Nanobody variants against a putative host-like protein from Rhodovirinae

The target was a putative host-like protein from Rhodovirinae: MIRTLSDADFVPEMRENTDPIVVMFTGSWCQPCKRMKPVFEDMAEQMQGDIRFAEMDIEQAEKTANELGIRSVPSLALFADGMIREIHAGTMNKTELRLWIQENI

The starting nanobody, numbered sequentially rather than by an antibody scheme, was: EVQLVESGGGLVQAGGSLRLSCAASGFPFEFSAMGWYRQAPGKQRVVVASIDFLGSTDYPDSVKGRFTISRDNAKNTVYLQMNSLKPEDTAVYYCAKIVGLRRGTKEHWGQGTQVTVSS

The predicted pose of the binder on its target:
Amino acid sequence: MIRTLSDADFVPEMRENTDPIVVMFTGSWCQPCKRMKPVFEDMAEQMQGDIRFAEMDIEQAEKTANELGIRSVPSLALFADGMIREIHAGTMNKTELRLWIQENI
Amino acid sequence: EVQLVESGGGLVQAGGSLRLSCAASGFPFEFSAMGWYRQAPGKQRVVVASIDFLGSTDYPDSVKGRFTISRDNAKNTVYLQMNSLKPEDTAVYYCAKIVGLRRGTKEHWGQGTQVTVSS
């Protein structure tokens, strides 16, 4: 299941569940985000129970995106063990996404 | 570029207190895990406090109850409050950005600040 988070609920959500999470930052007018979404959803299903997946609309997540240094969408951020592990700008195919997660968790 | 600058060290008598500060820049501080390490002469550098981005802290038994790590995200600063100091706490104290162990990467360190506890 992929939740949509905002600046208001990101920290509370992270505090309530400390499992690793991949967050995709998206935008309303973003064609690469539309291409990335099926890849992201497929990975979320495959890793259900092990890694959480969430989306943040950049316009509802300006504070989080700015602090992370995210300047474009889509961007993915991996959090684990109470810290940001890695940020990736741009799209990835399914193989690249799986490897990126495995290498940074 | 990661920069970490420690301050607040000095000479203190046993039973006393010190507060260390670490000014951080060059990384997403608010979402990073931070820690304090120390290195006594002839010894390995060891962790004495850590704090994750959610505010959860951890301490080894040797300092638990005496040391408190905290952070101020508005100032990009992490602190170490050290109470009931003992001569065995004498060491150089280092602020660190914790990066985890998954990649074999090294933590980023400051220059260190000397703490000397006299009997």

All structures and statements about binding here came from computation, not from experiment.

Round 1 swapped F to L at position 31, in the binder's CDR1. F31 lay against target F10, T64, E67, L68, F79 and I84, with a hydrogen bond between its backbone and that of I84. The variant ranked lower and was dropped. It could not be placed reliably, perhaps because leucine filled this largely hydrophobic pocket less well than a flat ring.

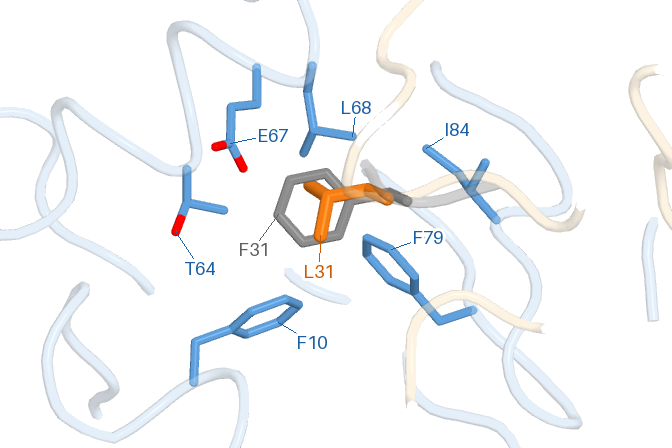
F to L at position 31, with the old side chain gray, the new one orange and target F10, T64, E67, L68, F79 and I84 blue. The close-ups each come from a single predicted structure, whose polar contacts are dashed; the text follows the consensus of the predictions, so the two can differ.

Round 2 swapped R to Y at position 102, in CDR3. R102 touched target R85, N104 and I105 and hydrogen-bonded to the N104 backbone, with its charge close to the like charge of R85. The calculation disfavored the swap, so arginine stayed. No dependable binding mode emerged, suggesting that arginine's reach and hydrogen bonding outweighed any repulsion.

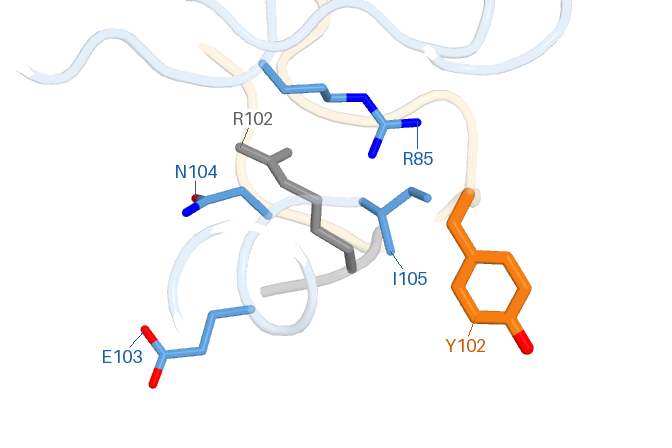
R to Y at position 102, overlaid on the earlier pose, with target R85, E103, N104 and I105.

Round 3 tried D to N at position 52, in CDR2, where the aspartate rested on target loop residue G82. The variant was predicted to bind worse and was set aside. Its placement was uncertain, and the old contact did not explain a preference for the charged residue.

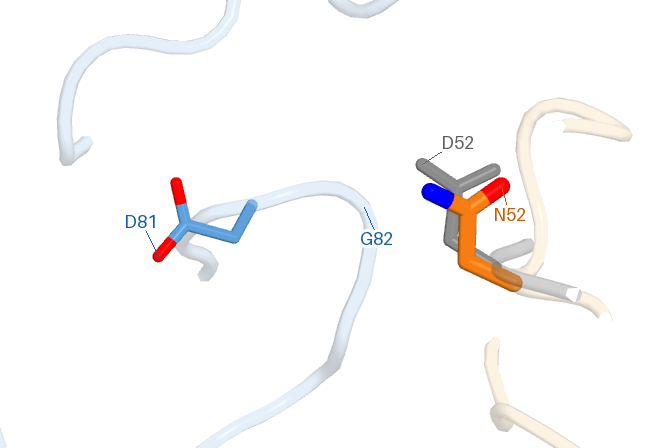
D to N at position 52, beside target D81 and G82.

Round 4 swapped E to A at position 30, in CDR1. E30 formed a salt bridge with target K63, but also lay against the negatively charged E67, to which its backbone hydrogen-bonded. The variant ranked higher and became the working design. A30 still touched E67, without either polar bond. Relief from the repulsion between two glutamates probably repaid those losses.

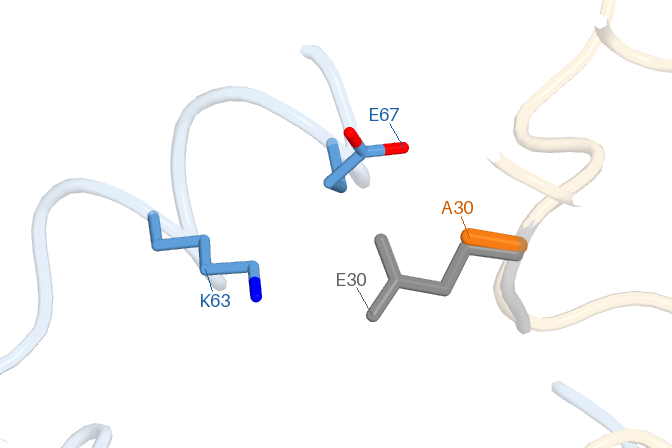
E to A at position 30, with target K63 and E67.

Round 5 tried F to M at position 31, replacing the ring seated among target F10, L68, F79 and I84. It ranked far lower than the working design and was discarded. No trustworthy complex was modelled. Methionine, like leucine, is hydrophobic but not aromatic, so the pocket seemed to need shape as well as nonpolar character.

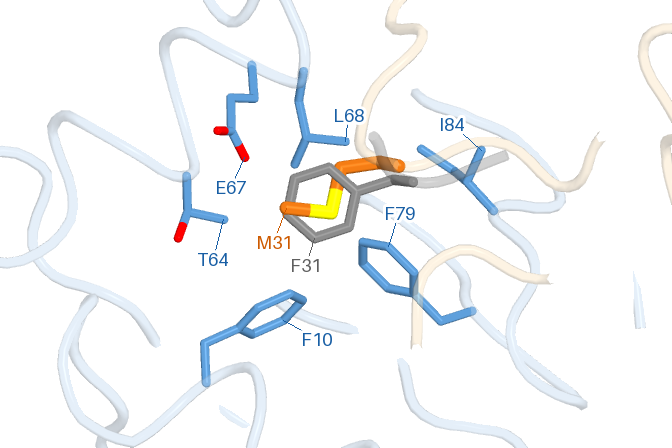
F to M at position 31, among target F10, T64, E67, L68, F79 and I84.

Round 6 repeated D to N at position 52, against target G82, now with A30 in place. The swap was again expected to hurt and was not kept. N52 still touched G82, while binder L54 gained contact with G82 and lost its backbone hydrogen bond to target R15. The aspartate may have helped hold CDR2 in a shape that allowed that bond.

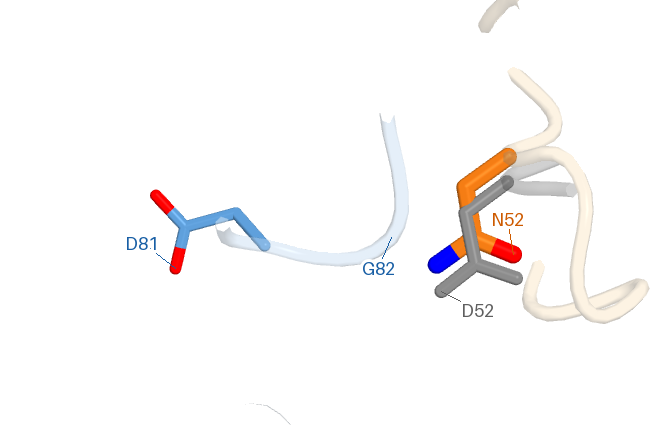
D to N at position 52, near target D81 and G82.

Round 7 swapped L to D at position 54, in CDR2. L54 leaned on M14 and R15 of a target helix, its backbone bonded to R15. Predicted binding was far worse, and leucine stayed. The variant had no well-defined position on the target. Although aspartate can pair with arginine, it probably made a poor cover for the nonpolar M14.

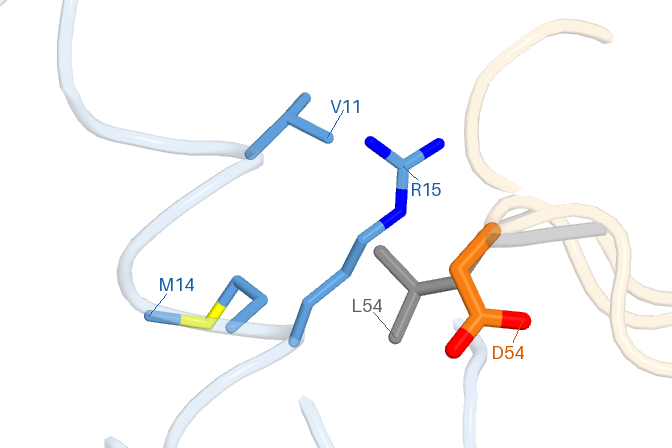
L to D at position 54, overlaid on the earlier pose, with target V11, M14 and R15.

Round 8 tried L to F at position 54, at the same contact with target M14 and R15. The calculation strongly disfavored it, and it was dropped. The new contacts could not be assigned, but a rigid ring may have been too bulky for a surface that accommodated leucine.

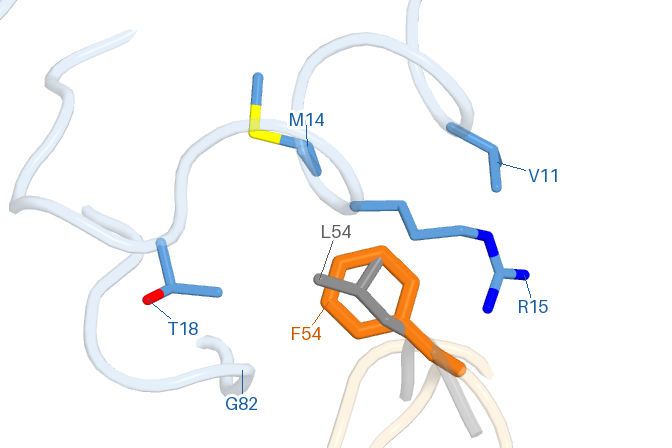
L to F at position 54, with target V11, M14, R15, T18 and G82.

Round 9 swapped V to F at position 99, a CDR3 residue that only grazed target M83 and R85. The variant ranked lower, leaving the working design unchanged. F99 brushed M83 alone, so the added bulk apparently found no useful surface.

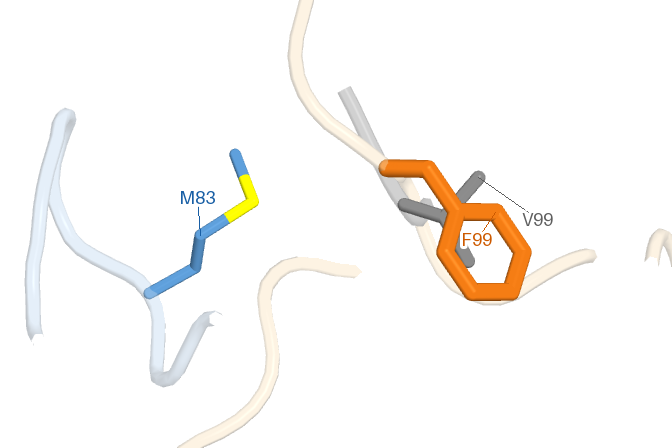
V to F at position 99, beside target M83.

Round 10 tried P to K at position 28, in CDR1, where proline sat against target L68. The swap was expected to hurt badly and was rejected. The model settled on no clear arrangement, possibly because a charged side chain was a poor neighbor for that leucine.

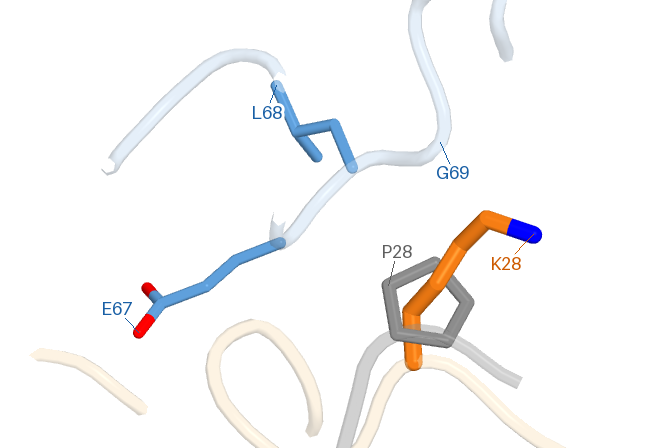
P to K at position 28, with target E67, L68 and G69.

Round 11 swapped G to K at position 100, in CDR3, where glycine made only faint contact with target M83. The calculation favored the swap, and it joined A30 in the working design. K100 itself just reached target R85, but binder V99 now rested on M83, and binder L101 on R85 and N104. The benefit seemed indirect, with lysine encouraging a loop shape that brought its neighbors onto the target.

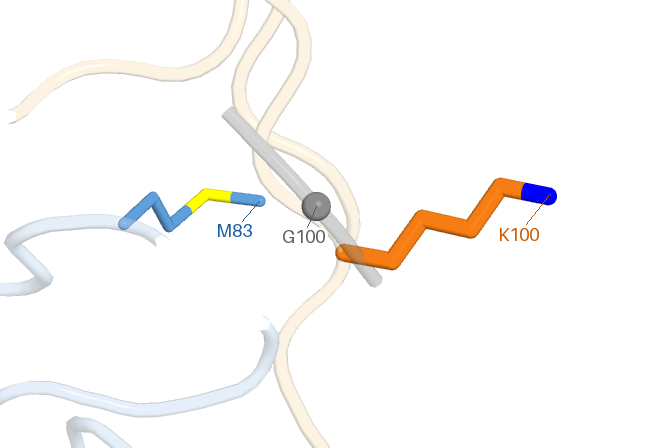
G to K at position 100, near target M83.

Round 12 tried R to H at position 103, in CDR3, where the arginine lay against target E103. The variant was predicted to bind worse and was not carried forward. H103 still met E103, while binder V99 gained contact with target R85, binder K100 a backbone hydrogen bond to R85, and binder L101 contact with target I105. These gains did not explain the result, though losing a positive charge beside a glutamate might have.

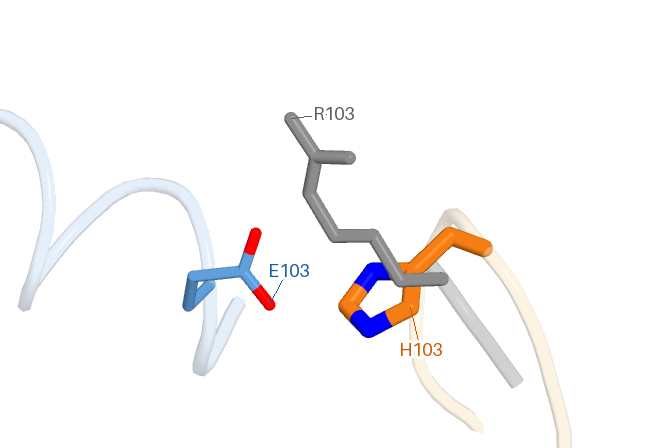
R to H at position 103, beside target E103.

Round 13 swapped S to L at position 32, in CDR1, where serine lightly touched target M83 and I84. The variant ranked far lower and was discarded. It gave no reliable complex. Leucine may have crowded the target strand just where binder F31 paired with its backbone.

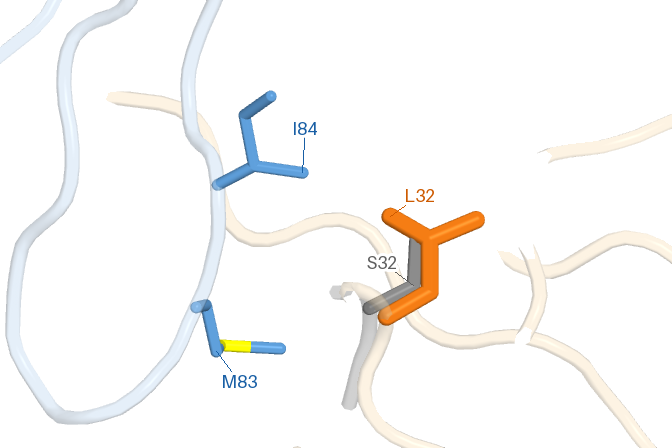
S to L at position 32, with target M83 and I84.

Round 14 tried K to V at position 100, replacing the lysine that skimmed target R85. The calculation heavily disfavored this, so lysine remained. The binding mode was left unresolved. Valine branches close to the backbone and may have resisted a conformation open to both glycine and lysine.

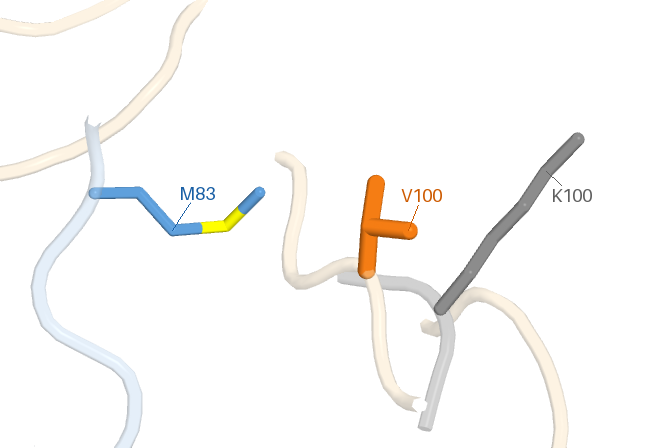
K to V at position 100, near target M83.

Round 15 repeated P to K at position 28, against target L68, this time with K100 present. Predicted binding was again far worse, and the swap was dropped. Placement was once more uncertain, suggesting that the CDR3 change could not offset a charge at this nonpolar contact.

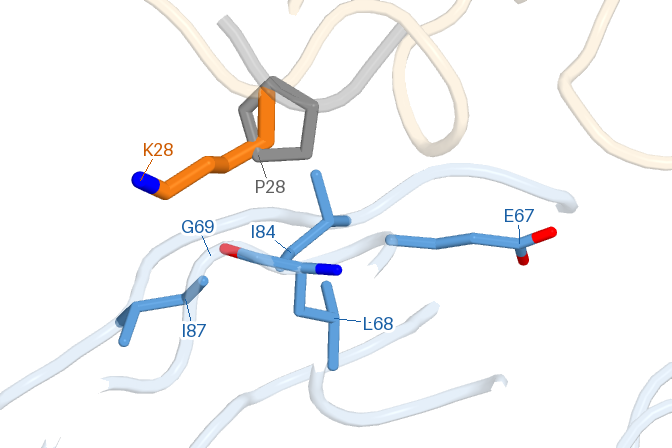
P to K at position 28, with target E67, L68, G69, I84 and I87.

Round 16 swapped F to Y at position 31, where the ring touched target F10, T64, E67, L68, F79 and I84. The swap was expected to help and entered the working design. Y31 kept all those contacts except T64, retained the backbone bond with I84 and added a hydrogen bond to E67. Tyrosine probably preserved the aromatic fit while offering a hydroxyl to the pocket's acidic edge.

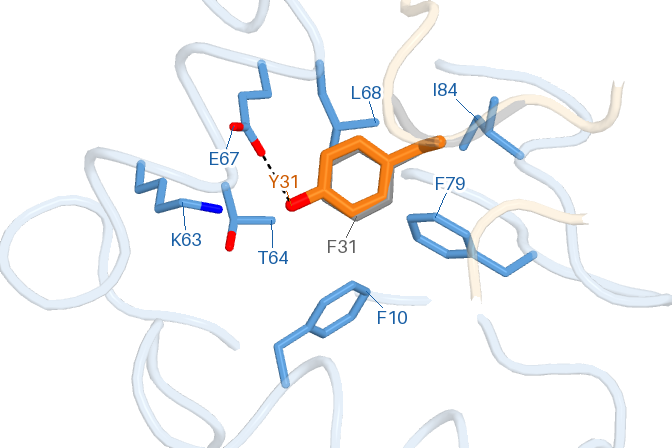
F to Y at position 31, among target F10, K63, T64, E67, L68, F79 and I84.

Round 17 tried P to L at position 28, replacing the proline on target L68. The variant ranked higher and was kept. L28 only grazed target E67, L68 and I87. In CDR3, however, V99 gained contact with target R85, L101 met target I105, and R102 formed a salt bridge with target D50. Leucine may have let the whole binder settle differently while keeping this position nonpolar.

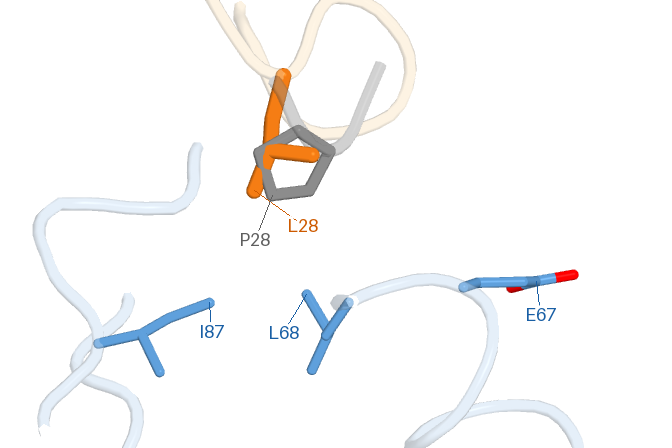
P to L at position 28, with target E67, L68 and I87.

The best design overall carried L28, A30, Y31 and K100. It ranked far higher than the start, and its interface was predicted with moderate confidence.

Its sequence was: EVQLVESGGGLVQAGGSLRLSCAASGFLFAYSAMGWYRQAPGKQRVVVASIDFLGSTDYPDSVKGRFTISRDNAKNTVYLQMNSLKPEDTAVYYCAKIVKLRRGTKEHWGQGTQVTVSS

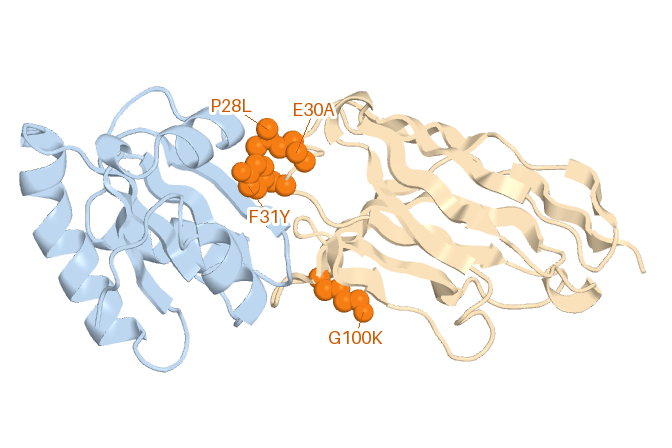
The whole final complex, with the target pale blue, the binder pale orange and the side chains that differ from the start as orange spheres.

Taken together, the predictions favored an aromatic residue at binder position 31, preferably tyrosine, lying against target L68, F79 and I84 and hydrogen-bonding to E67. Nearby, they preferred alanine to glutamate at 30 and a nonpolar residue at 28. In CDR2, they favored aspartate at 52, on target G82, and leucine at 54, on target V11, M14 and R15. Binder A33 touched target M83, and binder F53 covered M14, F79, G82 and M83 with a backbone bond to G82, though neither position was varied.

In CDR3, the favored arrangement had lysine at 100, nonpolar V99 and L101 spread over target M83, R85, N104 and I105, and arginines at 102 and 103 near the target's acidic D50 and E103. The predictions argued against losing the ring at 31 or the charges at 52, 102 and 103, and against added bulk at 32, 54 or 99. They also strongly disfavored lysine at 28, aspartate at 54 and valine at 100.